Antibody substitutions against ribosomal protein uL29

The target was large ribosomal subunit protein uL29 from the TACK group: MPLVRLSELREMDRKSLEDKLLELKRELFRVRVQKAVSGQLDNPSVEKELRKSIARVLTVMRERGYIKPRRRL

The starting antibody Fv, numbered sequentially along each chain, was: VH: EVKLVESGGGLVAPGGSLKLSCAASGFSFKDSAMSWVRQTPEKRLEWVAYIFQKIWLTYYPDTVKGRFTISRDNAKNTLYLQMSSLKSEDTAIYYCIRFQSSEAYWGQGTTLTVSS VL: DVLMTQTPLSLPVSLGDQASISCRSSQTLIHDPELAQFEWYLQKPGQSPKLLIYRISNRASGVPDRFSGSGSGTDFTLKISRVEAEDLGVYYCFQDHFTPFTFGGGTKLEIK

All structures and binding effects here were computed rather than measured, and may be mistaken.

The first design, heavy-chain Tyr50Ser + Tyr59Gln in CDR-H2, was predicted to destabilize the complex greatly. Both tyrosines had hydrogen-bonded to target Glu27 and touched target Arg30. The replacements may have lacked the rings' reach and bulk, but the variant could not be placed reliably.

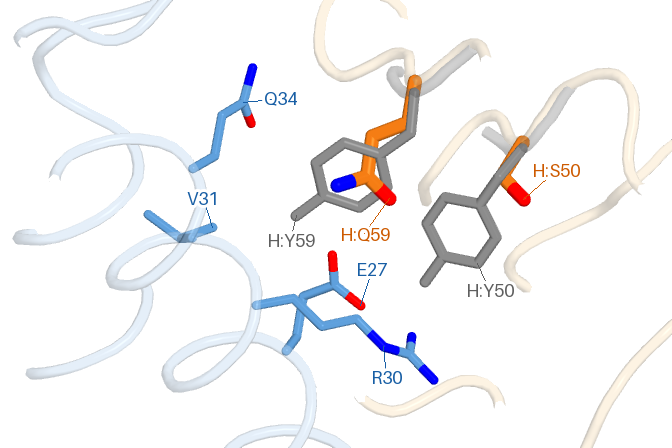
Heavy-chain Tyr50Ser + Tyr59Gln overlaid on the earlier pose near target Glu27 and Arg30, with old side chains gray, new ones orange and target residues blue. In every panel, a dashed line is a polar contact in that particular model; some don't hold up in repeat predictions, and the text doesn't count them.

Heavy-chain Leu57Ile + light-chain Phe101Leu gave far lower predicted affinity than the start. The original leucine had rested against target Glu27, and the phenylalanine against target Arg30. Lost packing was a plausible cause, though the new binding geometry was too uncertain to tell.

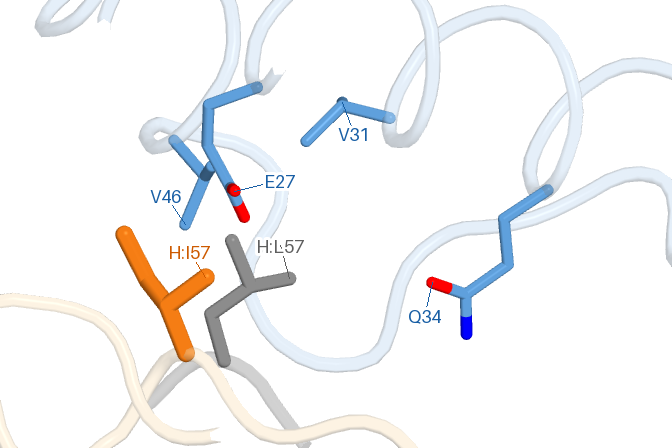
Heavy-chain Leu57Ile near target Glu27 and Val46.

Heavy-chain Lys30Arg + Asp31Thr in CDR-H1 raised predicted affinity and became the running best. Where lysine had no stable partner, arginine formed a salt bridge with target Glu8, despite the nearby positive charge of target Arg5. Threonine packed against target Val4, hydrogen-bonded through its backbone to target Lys20, and removed a possibly unfavorable negative charge near target Glu23.

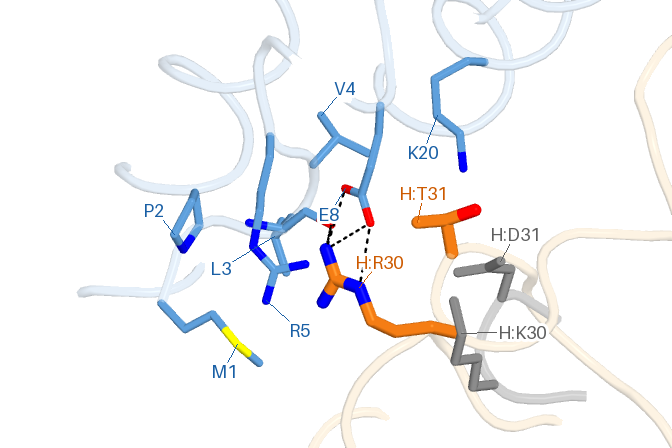
Heavy-chain Lys30Arg + Asp31Thr near target Val4, Arg5, Glu8 and Lys20.

With heavy-chain Arg30Lys + light-chain Phe98Val, predicted affinity fell below the running best. Lysine kept the charge but lost the bridge to target Glu8. The smaller valine gave up packing against target Phe29 and only grazed target Val33.

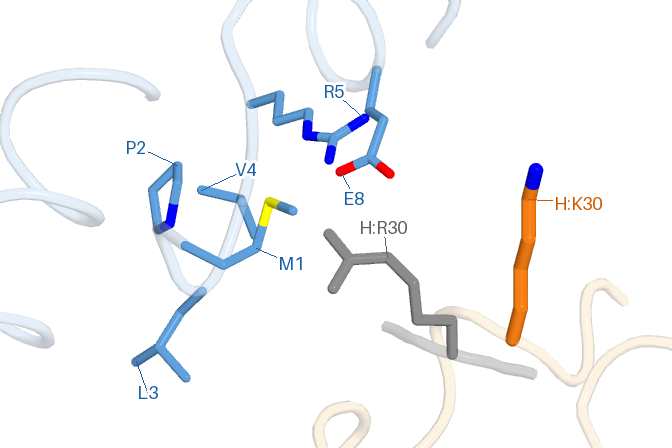
Heavy-chain Arg30Lys near target Arg5 and Glu8.

Heavy-chain Arg30Glu + Tyr59Phe + Glu103Met + light-chain Phe98Trp was predicted to destabilize the complex. Salt bridges from heavy-chain positions 30 and 103 to target Glu8 and Lys15 disappeared, and phenylalanine lacked the hydroxyl that had bonded to target Glu27. Tryptophan's packing against target Phe29 and Val33 apparently did not compensate.

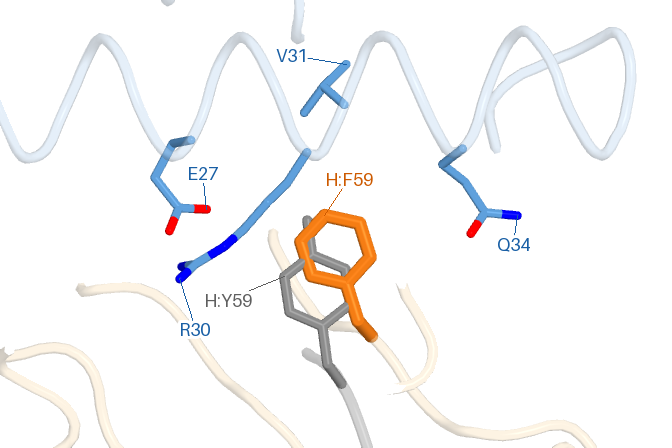
Heavy-chain Tyr59Phe near target Glu27, Arg30 and Gln34.

For heavy-chain Ser32Ala + Tyr50Leu, predicted affinity was far lower. Position 32 only brushed the target with either residue. The likelier cause was leucine, which could not reproduce tyrosine's hydrogen bonds to target Glu27 and Arg30.

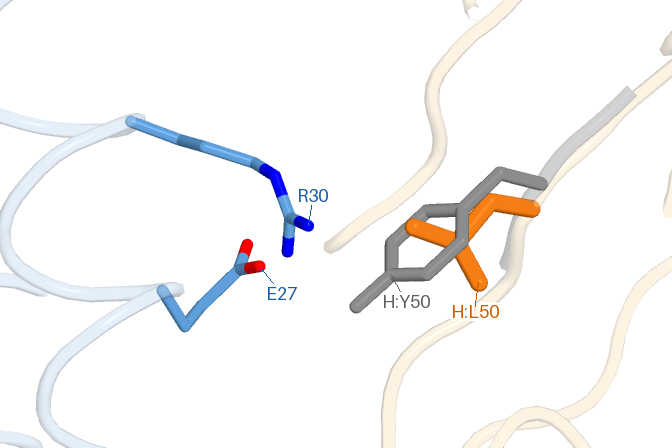
Heavy-chain Tyr50Leu near target Glu27 and Arg30.

Heavy-chain Arg30Ile + Tyr50Asp lowered predicted affinity. Nonpolar isoleucine scarcely reached target Glu8. Aspartate formed a salt bridge with target Arg30 but abandoned target Glu27, serving only the positive member of the pair that tyrosine had engaged.

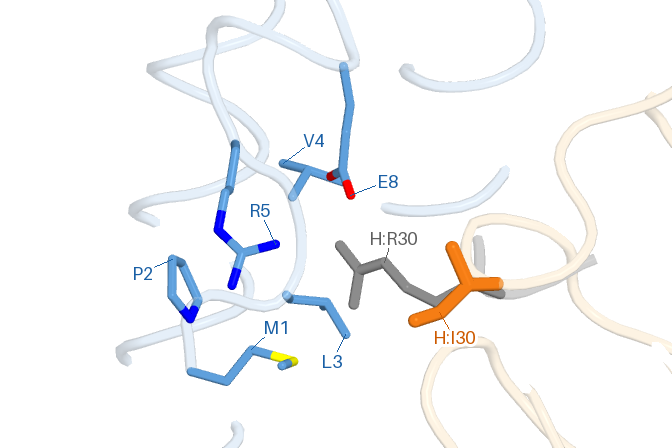
Heavy-chain Arg30Ile near target Arg5 and Glu8.

The design with heavy-chain Arg30Trp + light-chain Gln37Lys was predicted to destabilize the complex. Tryptophan lay against target Glu8 without complementing its charge. In CDR-L1, lysine replaced a hydrogen bond to target Arg26 with a close, probably repulsive, pairing of positive charges.

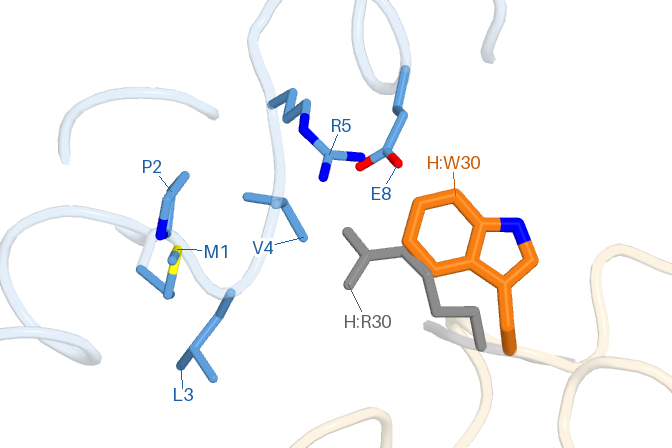
Heavy-chain Arg30Trp near target Arg5 and Glu8.

Heavy-chain Gln53Tyr + light-chain Thr99Ile was predicted to stabilize the complex, and both substitutions were carried forward. Tyrosine surrendered glutamine's hydrogen bond to the target Leu3 backbone, but packed against target Leu3, Val4 and Glu23 and hydrogen-bonded to target Lys20 and Glu23. A ring with a polar tip seemed suited to this partly hydrophobic, partly charged patch. In CDR-L3, isoleucine reached target Arg30, where threonine had made no lasting contact, so either substitution could have contributed.

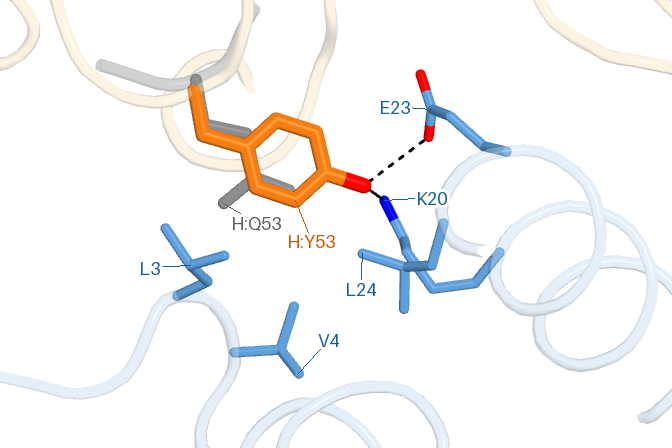
Heavy-chain Gln53Tyr near target Leu3, Val4, Lys20 and Glu23.

Heavy-chain Leu57Val + light-chain Gln37Asn left predicted affinity about unchanged and was not kept. Valine lost contact with target Glu27 but still met target Val46, while asparagine, like glutamine, lay against target Arg26. The shorter side chains apparently preserved enough packing.

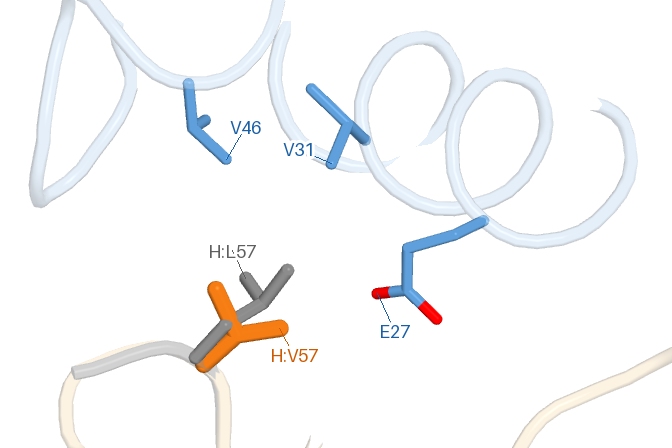
Heavy-chain Leu57Val near target Glu27 and Val46.

Heavy-chain Arg30Ile + light-chain Arg55Tyr had lower predicted affinity than the running best. Isoleucine forfeited the bridge to target Glu8 and a hydrogen bond to the target Leu3 backbone. These losses may have outweighed the gains in CDR-L2, where tyrosine retained contact with target Leu22 and added a hydrogen bond to target Arg26.

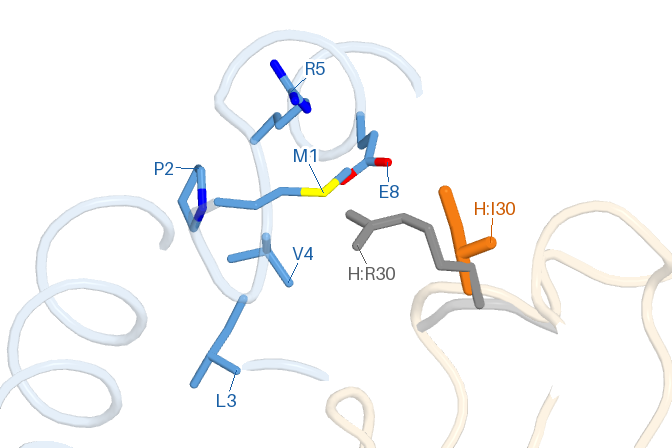
Heavy-chain Arg30Ile near target Leu3 and Glu8.

Combining heavy-chain Ser28Thr + Lys54Thr + Gln100Gly + light-chain Gln37Asn gave higher predicted affinity and a new running best. This time asparagine hydrogen-bonded to target Arg26. Heavy-chain Thr54 kept lysine's packing against target Leu3 but not its bond to the target Met1 backbone, while heavy-chain positions 28 and 100 made little or no contact before or after. Elsewhere, heavy-chain Ser101 gained a hydrogen bond to target Asp19, and the salt bridge to target Lys15 was lost. These mixed changes singled out no cause.

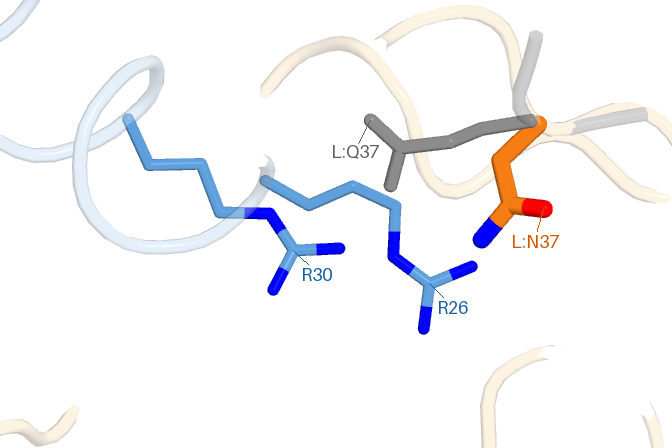
Light-chain Gln37Asn near target Arg26 and Arg30.

Heavy-chain Phe52Arg + Tyr59Glu was predicted to destabilize the complex severely. Arginine gained a salt bridge to target Glu27 but lost phenylalanine's hydrophobic contact with target Leu24. Glutamate kept none of tyrosine's contacts with target Glu27 and Arg30, suggesting that charge was a poor substitute for these rings.

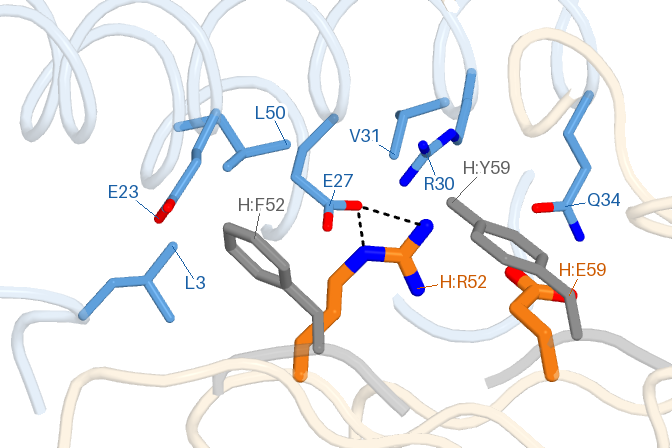
Heavy-chain Phe52Arg + Tyr59Glu near target Glu27, Arg30 and Gln34.

With heavy-chain Arg30His + Tyr50Asp, predicted affinity dropped sharply. Histidine hydrogen-bonded to target Glu8 in place of the salt bridge and lost the bond to the target Leu3 backbone. Aspartate again paired with target Arg30 while losing tyrosine's hold on target Glu27.

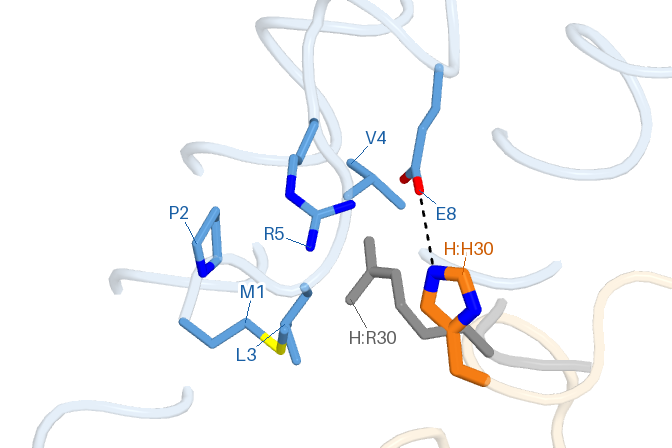
Heavy-chain Arg30His near target Leu3 and Glu8.

Heavy-chain Tyr50Val + Tyr53Met + light-chain Asn37Tyr + Arg55Ser gave much lower predicted affinity. Valine lost target Glu27 and Arg30, serine lost target Leu22, and the new tyrosine touched target Arg26 without hydrogen bonding. Methionine sat against target Leu24 and Glu27, leaving the patch around target Lys20. The antibody also shifted on the target, making individual effects hard to separate.

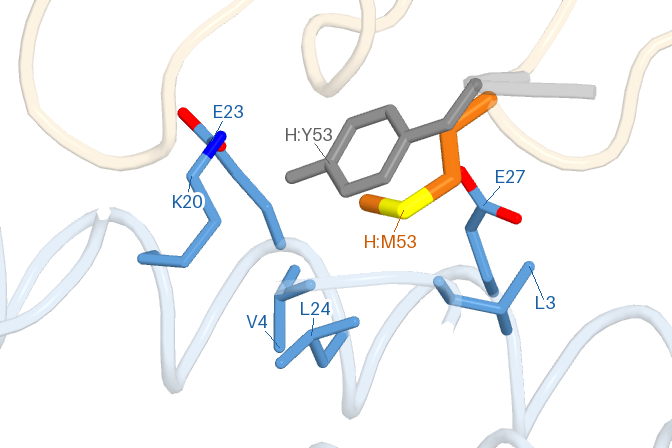
Heavy-chain Tyr53Met near target Lys20, Glu23, Leu24 and Glu27.

Heavy-chain Arg30Ser + Ser101Gly was predicted to destabilize the complex. The short, neutral serine at position 30 could not keep the bridge to target Glu8. In CDR-H3, glycine lost both a hydrogen bond to target Asp19 and packing against target Leu22.

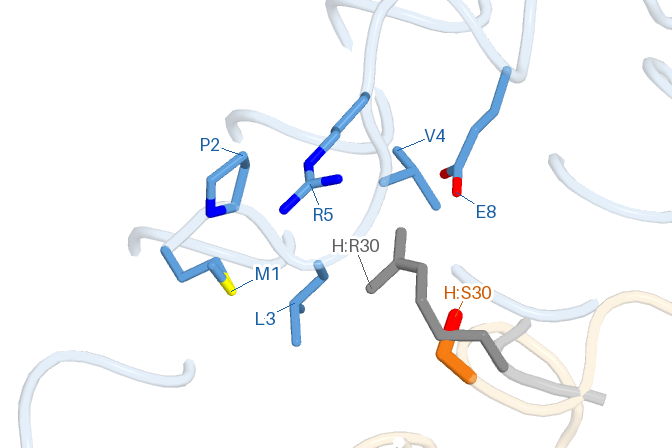
Heavy-chain Arg30Ser near target Leu3 and Glu8.

For heavy-chain Tyr59Asn + Gly100Arg + Ser102Asp + light-chain Arg55Asp, predicted affinity was lower. The new charged residues formed salt bridges with target Asp19, Lys15 and Arg26, respectively. However, heavy-chain Arg100 also approached target Lys15, and heavy-chain Asp102 approached target Asp19. Repulsion between these like charges, with the loss of tyrosine's contacts to target Glu27 and Arg30, may have outweighed the bridges.

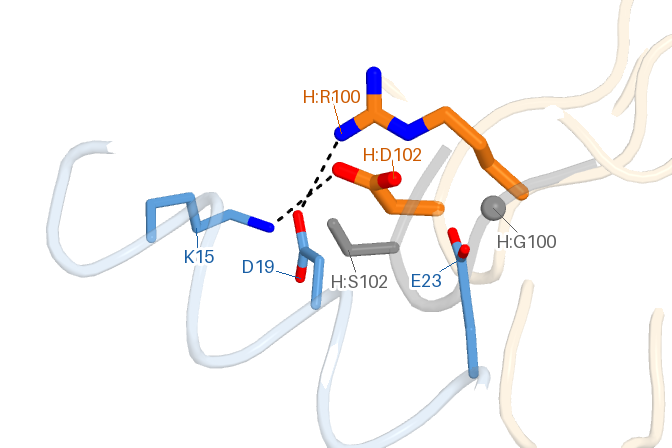
Heavy-chain Gly100Arg + Ser102Asp near target Lys15 and Asp19.

Heavy-chain Phe99Met + Ser101Val in CDR-H3 was predicted to stabilize the complex and was kept. Position 99 only skimmed target Glu23 with either residue. Valine traded serine's hydrogen bond for broader packing across target Asp19, Leu22 and Glu23, and heavy-chain Phe52 and Tyr53 also settled against that glutamate. A closer fit was the likely benefit, though neither substitution was tested alone.

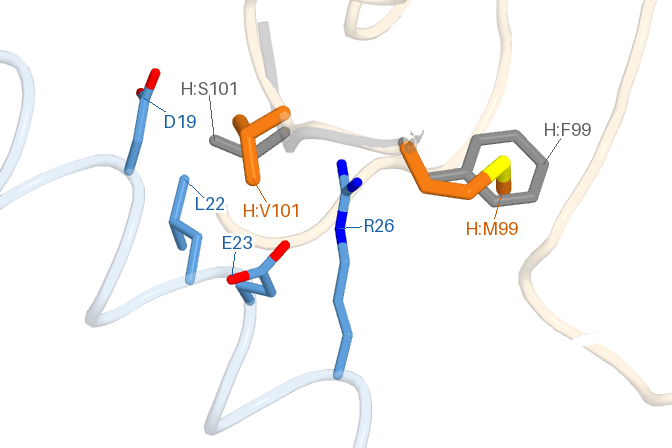
Heavy-chain Phe99Met + Ser101Val near target Asp19, Leu22 and Glu23.

That design was the best overall, with a confidently modelled interface and far higher predicted affinity than the start: VH: EVKLVESGGGLVAPGGSLKLSCAASGFTFRTSAMSWVRQTPEKRLEWVAYIFYTIWLTYYPDTVKGRFTISRDNAKNTLYLQMSSLKSEDTAIYYCIRMGVSEAYWGQGTTLTVSS VL: DVLMTQTPLSLPVSLGDQASISCRSSQTLIHDPELANFEWYLQKPGQSPKLLIYRISNRASGVPDRFSGSGSGTDFTLKISRVEAEDLGVYYCFQDHFIPFTFGGGTKLEIK

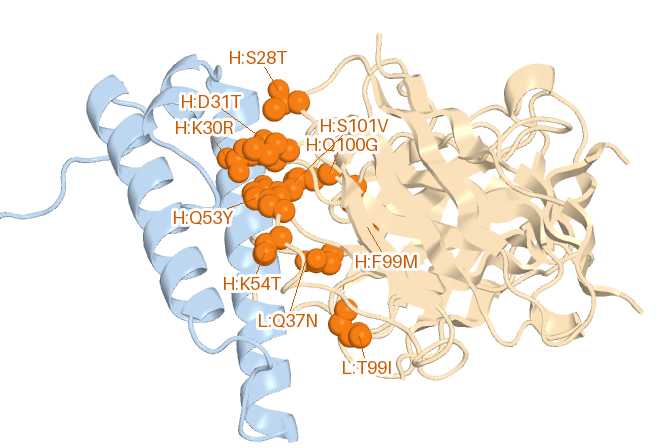
The final complex, with the target pale blue, the antibody pale orange and side chains that differ from the start as orange spheres.

The predictions favored an aromatic core in heavy-chain CDR-H2: Tyr50 and Tyr59 engaging target Glu27 and Arg30, Phe52 against target Leu24, and Tyr53 combining packing with hydrogen bonds to target Lys20 and Glu23. Around it, they favored heavy-chain Arg30 reaching target Glu8, with compact, neutral heavy-chain Thr31 near target Lys20 and Val101 against target Leu22. In the light chain, the best design placed neutral, polar Asn37 beside target Arg26, and aromatic Phe98 and Phe101 against target Phe29 and Arg30.

The predictions disfavored every design that replaced heavy-chain Arg30, Tyr50 or Tyr59, even when new salt bridges appeared. They also argued against a positive side chain at light-chain position 37 and added charges beside the oppositely charged target pair Lys15 and Asp19. Because substitutions always came in groups, each preference for a single position remained an inference.